# Substitutions in a minibinder against an NADH:ubiquinone oxidoreductase 30 kDa subunit domain

The binder covered a strand surface bearing aromatic and charged side chains, a neighbouring helix and a loop near the C-terminus of its target, an NADH:ubiquinone oxidoreductase 30 kDa subunit domain-containing protein. The 65-residue starting design made most of its contacts through helices 2 and 3. All structures and changes in binding described here were computed, not measured.

Target sequence: MKLRLLGKVYKKQGKAVFVKVKKKDFMKVMEKIHRKTQGRISAITGYDNGKNIELIYTFLLEKYILNVKIEINRKNPFIQSISSLFPAAEIYERENFEMLGVRFEGNKNLKKILLDKASPKTPLRKGGKI

Starting binder: MLSRREASELLQRLVSRESPAFRRLYERVKRTGSPRLFRYFVRLAAVKALEKGEIAEARRLAEEV

A model of the two together, with the target as the first chain:
Amino acid sequence: MKLRLLGKVYKKQGKAVFVKVKKKDFMKVMEKIHRKTQGRISAITGYDNGKNIELIYTFLLEKYILNVKIEINRKNPFIQSISSLFPAAEIYERENFEMLGVRFEGNKNLKKILLDKASPKTPLRKGGKI
Amino acid sequence: MLSRREASELLQRLVSRESPAFRRLYERVKRTGSPRLFRYFVRLAAVKALEKGEIAEARRLAEEV
Repeated sequence: MKLRLLGKVYKKQGKAVFVKVKKKDFMKVMEKIHRKTQGRISAITGYDNGKNIELIYTFLLEKYILNVKIEINRKNPFIQSISSLFPAAEIYERENFEMLGVRFEGNKNLKKILLDKASPKTPLRKGGKI
Repeated sequence: MLSRREASELLQRLVSRESPAFRRLYERVKRTGSPRLFRYFVRLAAVKALEKGEIAEARRLAEEV
């Protein structure tokens, strides 16, 4: 798979490759990756960098670990769900909804999985709640 | 494989960069030992370590997930 066709490769570290993908290209990239991974995904991790929310989608390929980074708006954080392509993504999307307030369009099960009622809402957001 | 102590130390570095709400959550994780929440933080720390080029630390974190 030609990584430069997915987006900007900005880091290679050991077996890990990091590619930044524009939000407008997101679903095309995920469809290409789906064909190579047979619908498997390893993780979705989120990080609020103060300007945007970064979402990093991690895929285990034969020879390397592909990390796809998308940056989304902090004020209205949403992105298309990939659970139709990667069933395990549903749980990872719920984690990031809970921790960062990101809405995943198409995921009908966006509810808490990590935090209890005593926990702060969206605790990984800089500045707290949305 | 990281020990629980080593994983806690790496999470502490992540916590020091985050909000008071995140710190309260981290302290709760320490008390309750939620495995899924712990794995979430370890994965986050590992990905950010790899992105920064901290390969030995990232390798240890990756063994926890």

Trial 1. Y40I with G53W gave a large predicted loss. Binder Tyr40 had lain against target Glu95, Met99, Leu114 and Leu124 and hydrogen-bonded to Asn96, while Gly53 sat in a binder loop. The variant could not be placed reliably. Losing the ring or crowding the loop may have been responsible.

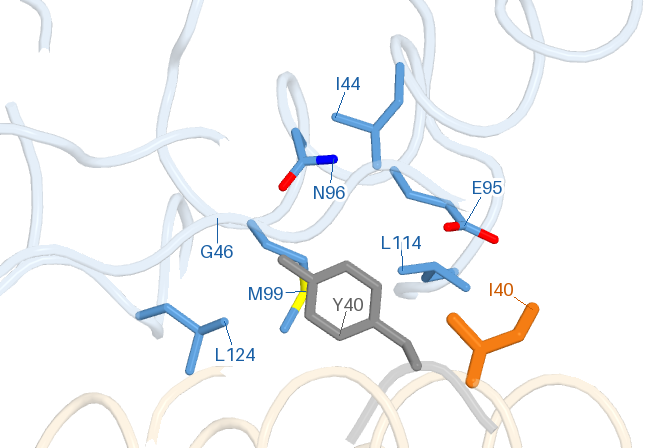
Y40I overlaid on the earlier pose near target Glu95, Asn96 and Met99, with the old side chain gray, the new one orange and target residues blue. The close-ups each come from a single predicted structure, whose polar contacts are dashed; some don't hold up in repeat predictions, and the text doesn't count them.

Trial 2. With K48H and E51D, predicted affinity decreased. Binder His48 still touched target Tyr47 but lacked the lysine's salt bridge to target Glu54. Asp51 kept the bonds to target Tyr10 and Lys69. Salt bridges to target Glu95 also disappeared, so the cost may have been spread along helix 3.

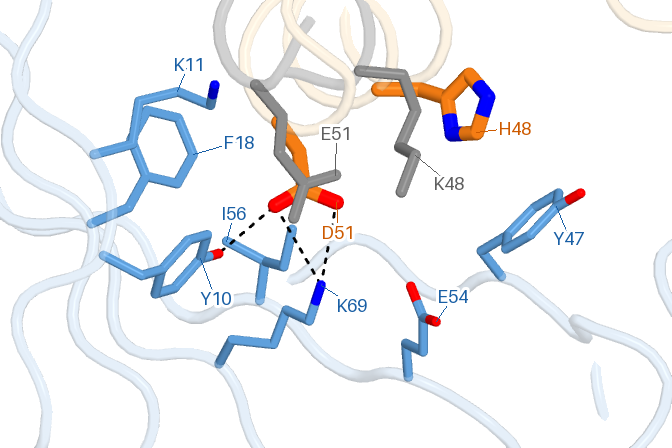
K48H and E51D beside target Tyr10, Tyr47, Glu54 and Lys69.

Trial 3. Y40F and E54L made a better predicted binder, which became the incumbent, the best design so far. Binder Phe40 lost the hydrogen bond to target Asn96 but packed against it, Glu95 and Met99. The pose shifted, letting binder Ser19 and the Phe22 backbone hydrogen-bond to target Tyr47. Binder position 54 made no lasting contact in either form, which points to Phe40 without isolating it.

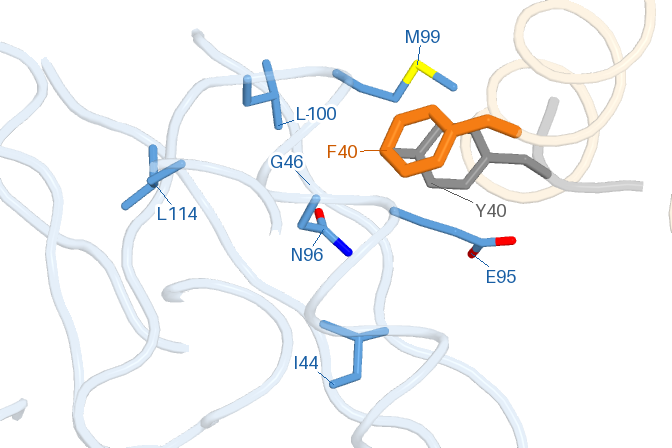
Y40F among target Glu95, Asn96, Met99 and Leu100.

Trial 4. R36Y and I55L left predicted affinity about unchanged and were not kept. Binder position 36 traded a salt bridge with target Glu98 for packing against Glu95 and Met99, perhaps an even exchange. Leu55 met target Gln13 as isoleucine had.

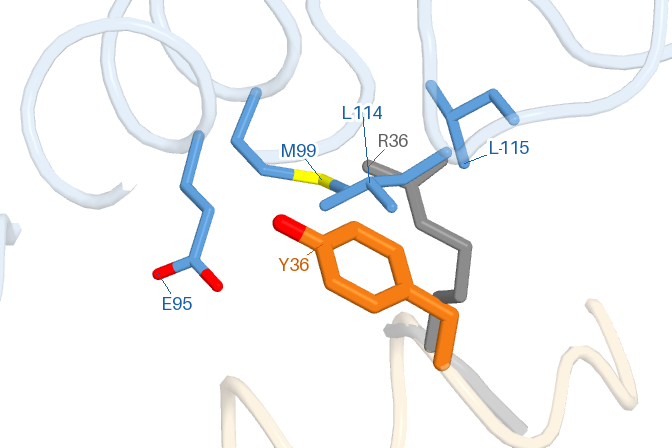
R36Y near target Glu95 and Met99, with the old binder overlaid on the new pose.

Trial 5. R24E and L25M brought a predicted gain and were carried forward. Binder Arg24 had lacked a steady partner, whereas Glu24 formed a salt bridge with target Lys126. Leu25 had only grazed target Tyr47, but the longer Met25 rested on both Tyr47 and Leu124. Charge pairing, closer packing or both could have helped helix 2.

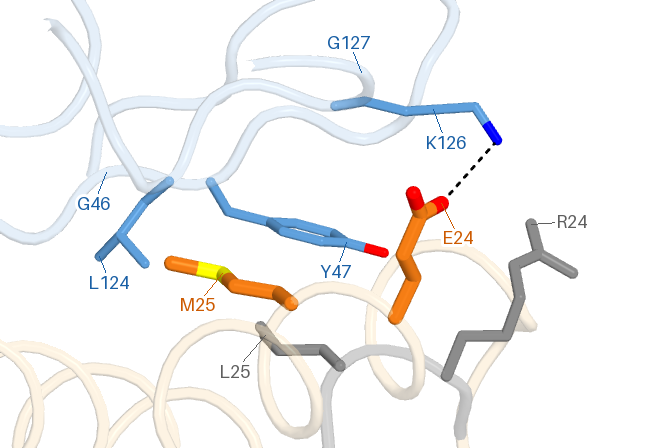
R24E and L25M beside target Tyr47, Leu124 and Lys126.

Trial 6. The variant with K48P and K52L ranked far lower. Binder Lys48 had paired with target Glu54, while Lys52 only brushed target Lys11. No dependable pose emerged. Proline removed a paired charge and probably distorted helix 3, since it cannot donate a backbone hydrogen bond.

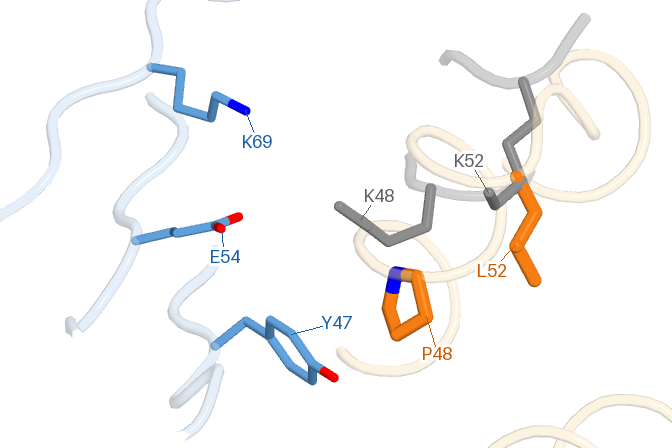
K48P and K52L with target Tyr47, Glu54 and Lys69.

Trial 7. L50F with K52N was a poorer predicted binder. Binder Leu50 had fitted against target Gln13, Ala16 and Phe18, and phenylalanine kept only the latter two. Position 52 remained peripheral, suggesting that the rigid ring suited this patch less well than leucine.

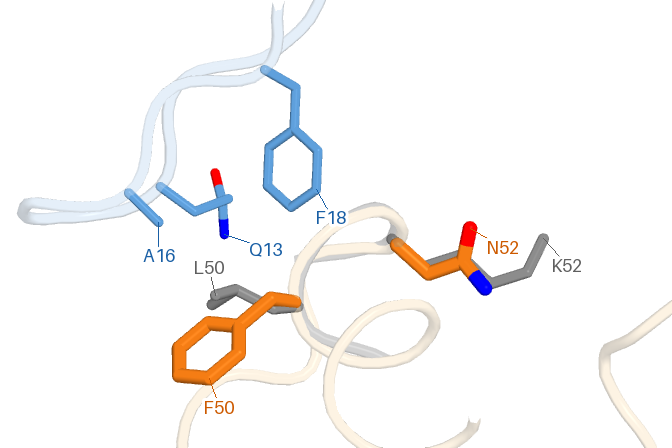
L50F and K52N with target Gln13, Ala16 and Phe18.

Trial 8. Predicted affinity decreased with A21W and E24K. Binder Trp21 reached target Leu124, Arg125 and Lys126, but Lys24 gave up the salt bridge to Lys126. The hydrogen bonds from binder Ser19 and Phe22 to target Tyr47 also went. The added packing apparently did not repay these polar losses.

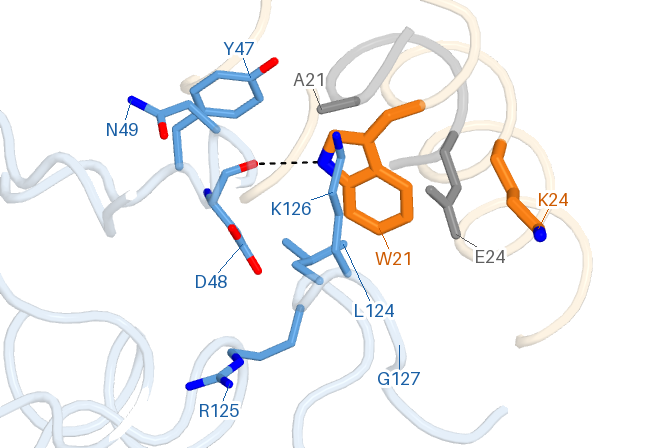
A21W and E24K near target Tyr47, Asp48, Arg125 and Lys126.

Trial 9. L44W and E51W produced a large predicted loss. Binder Leu44 had covered target Thr45, Gly46 and Tyr47, and Glu51 had bonded to target Tyr10 and Lys69. The variant's placement was uncertain. Two bulky rings may not have fitted against the strands, and neither could replace the carboxylate.

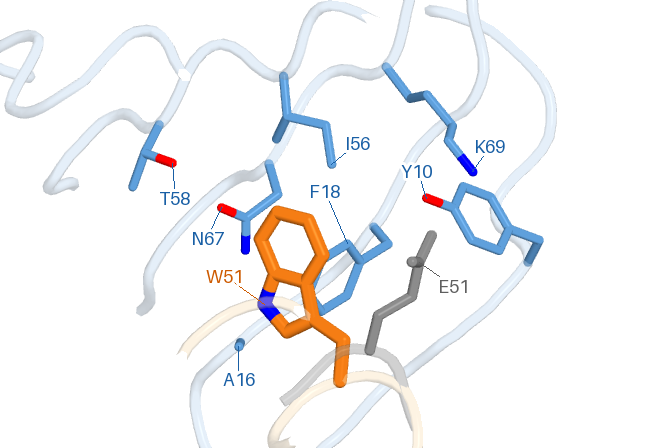
E51W overlaid on the earlier pose near target Tyr10, Phe18 and Lys69.

Trial 10. F22N with R36H ranked lower. Binder Asn22 hydrogen-bonded to target Tyr47 and Lys126, but the phenyl ring's packing on Tyr47 was gone, as was the bond from binder Ser19. His36 touched target Met99, as the incumbent's arginine did, and added Glu95. Disturbance around target Tyr47 is a plausible cause.

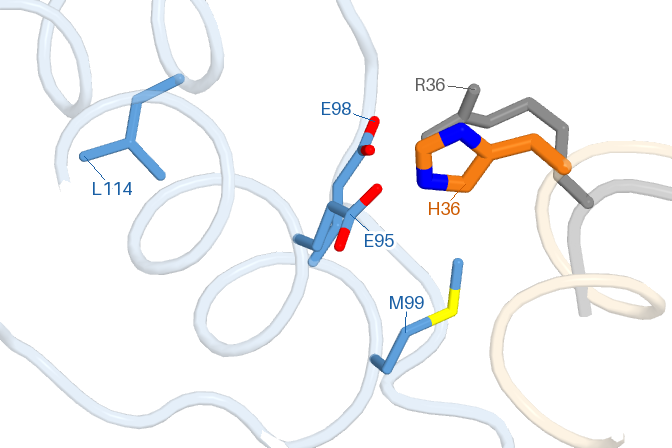
R36H beside target Glu95, Glu98 and Met99.

Trial 11. K48R and E51A made a far poorer predicted binder. Binder Arg48 preserved the salt bridge to target Glu54. Ala51 still touched target Phe18 but could bond to neither Tyr10 nor Lys69. The missing carboxylate seems the likelier cause, consistent with the milder loss when aspartate kept those bonds in trial 2.

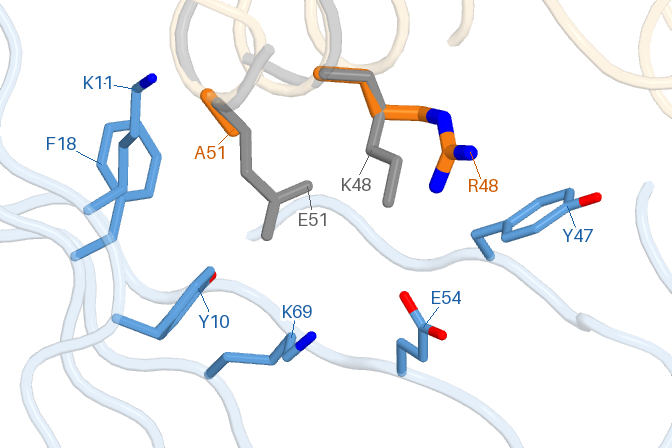
K48R and E51A near target Tyr10, Phe18, Glu54 and Lys69.

Trial 12. With R28L and E51V, predicted affinity decreased sharply. Binder Arg28 had hydrogen-bonded to the target backbone at Pro123 and Gly128 and lain against Ile130. Modelling found no reliable arrangement, possibly because nonpolar side chains could replace neither these bonds nor those of binder Glu51.

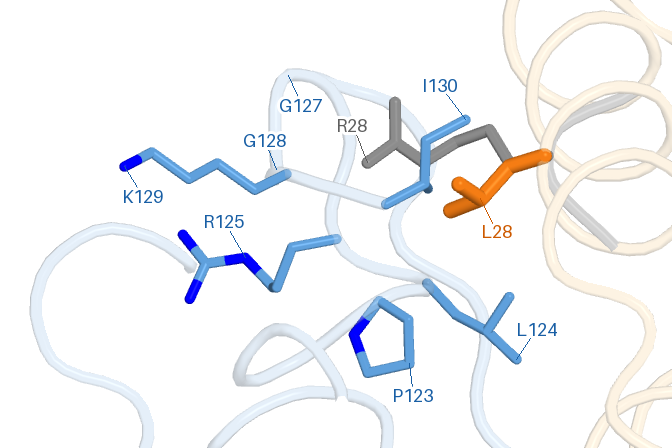
R28L overlaid on the earlier pose near target Pro123, Gly128 and Ile130.

Trial 13. L50K with G53H ranked far lower. No trustworthy pose was obtained. Lysine would bring a charge to target Ala16 and Phe18, where binder Leu50 had packed, and histidine may have strained the binder loop near target Lys11 and Gln13.

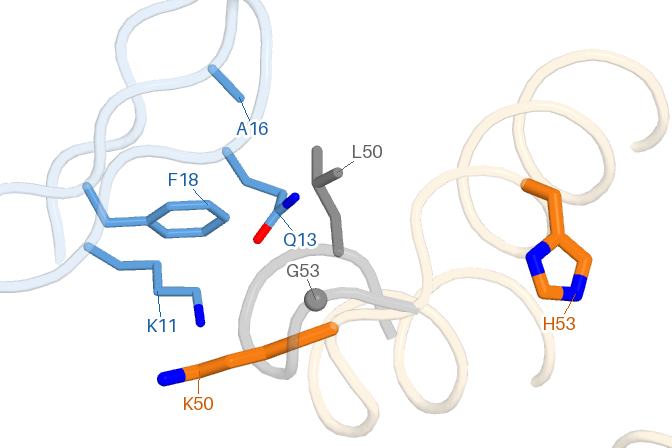
L50K and G53H overlaid on the earlier pose near target Lys11, Gln13, Ala16 and Phe18.

Trial 14. L44I and L50N led to a large predicted loss. Binder Ile44, branched nearer the backbone, only skimmed target Thr45 and Gly46, where leucine had sat closely. Polar Asn50 retained target Phe18 but lost Gln13 and Ala16. Both substitutions probably loosened the nonpolar packing of helix 3.

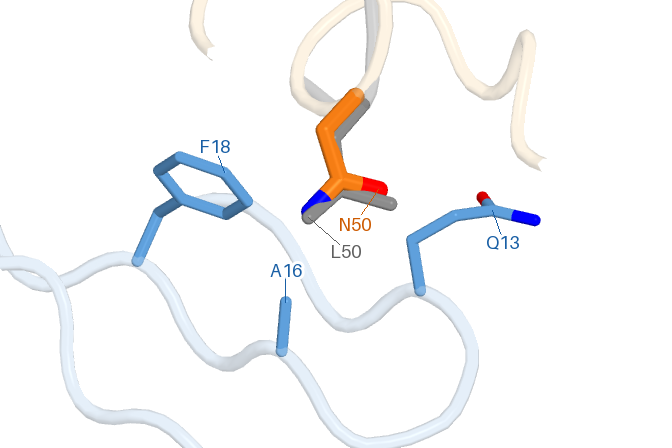
L50N beside target Gln13, Ala16 and Phe18.

Trial 15. Predicted affinity increased with A21P and L37A, giving a new incumbent. Binder Pro21 kept alanine's contacts with target Tyr47 and Asn49. Ala37 stayed on target Met99 and Leu124 but left Pro123, while binder Val29 gained contact with Leu124. These small changes do not clearly explain the gain. Proline may have steadied the start of helix 2, or alanine allowed a closer fit.

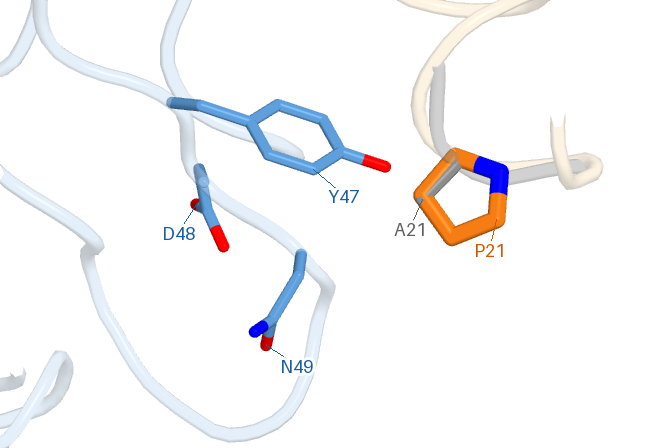
A21P beside target Tyr47, Asp48 and Asn49.

Trial 16. F22W with G53T was a far poorer predicted binder. Binder Trp22 still lay on target Tyr47, but its backbone hydrogen bond was lost, along with the bond from binder Ser19 and the packing of Pro21. Thr53 gained a hydrogen bond to target Lys11. The larger ring may have displaced the start of helix 2, though losing the loop glycine could also have mattered.

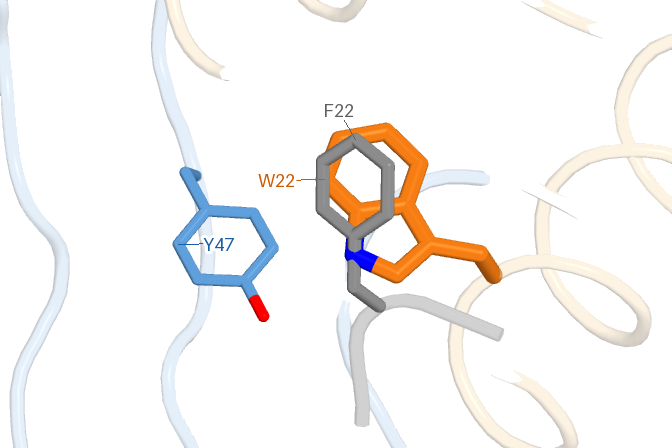
F22W beside target Tyr47.

The best design overall came from trial 15. It carried A21P, R24E, L25M, L37A, Y40F and E54L, ranked far higher than the start and had a confidently modelled interface.

Final binder: MLSRREASELLQRLVSRESPPFREMYERVKRTGSPRAFRFFVRLAAVKALEKGLIAEARRLAEEV

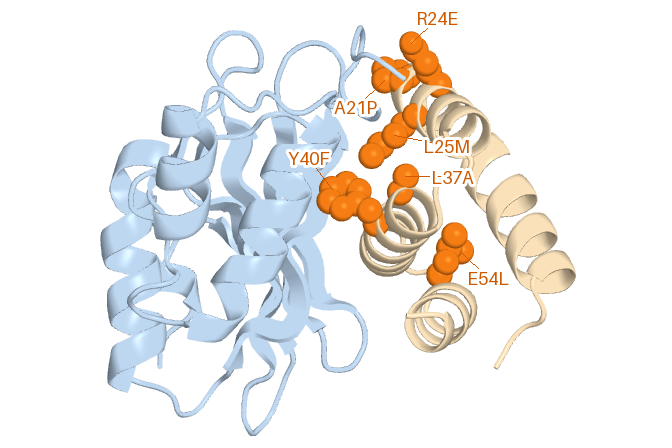
The final complex, with the target pale blue, the binder pale orange and side chains that differ from the start as orange spheres.

Because substitutions came in pairs, preferences at single positions are inferences. On binder helix 3, the predictions favored phenylalanine at 40 against target Asn96 and Met99, leucines at 44 and 50 on the strands, a positive charge at 48 facing target Glu54, and glutamate at 51 for target Tyr10 and Lys69. A small alanine sufficed at 37.

Around helix 2, they favored binder Ser19, Pro21 and Phe22 at target Tyr47, methionine at 25 on target Leu124, an acid at 24 near target Lys126, and arginine at 28 bonding to the target loop's backbone. They argued against removing the carboxylate at 51, putting proline within helix 3, making 50 polar or aromatic, using isoleucine at 40 or 44, and placing tryptophan at 21, 22 or 44. Every variant that replaced binder Gly53 also ranked far lower.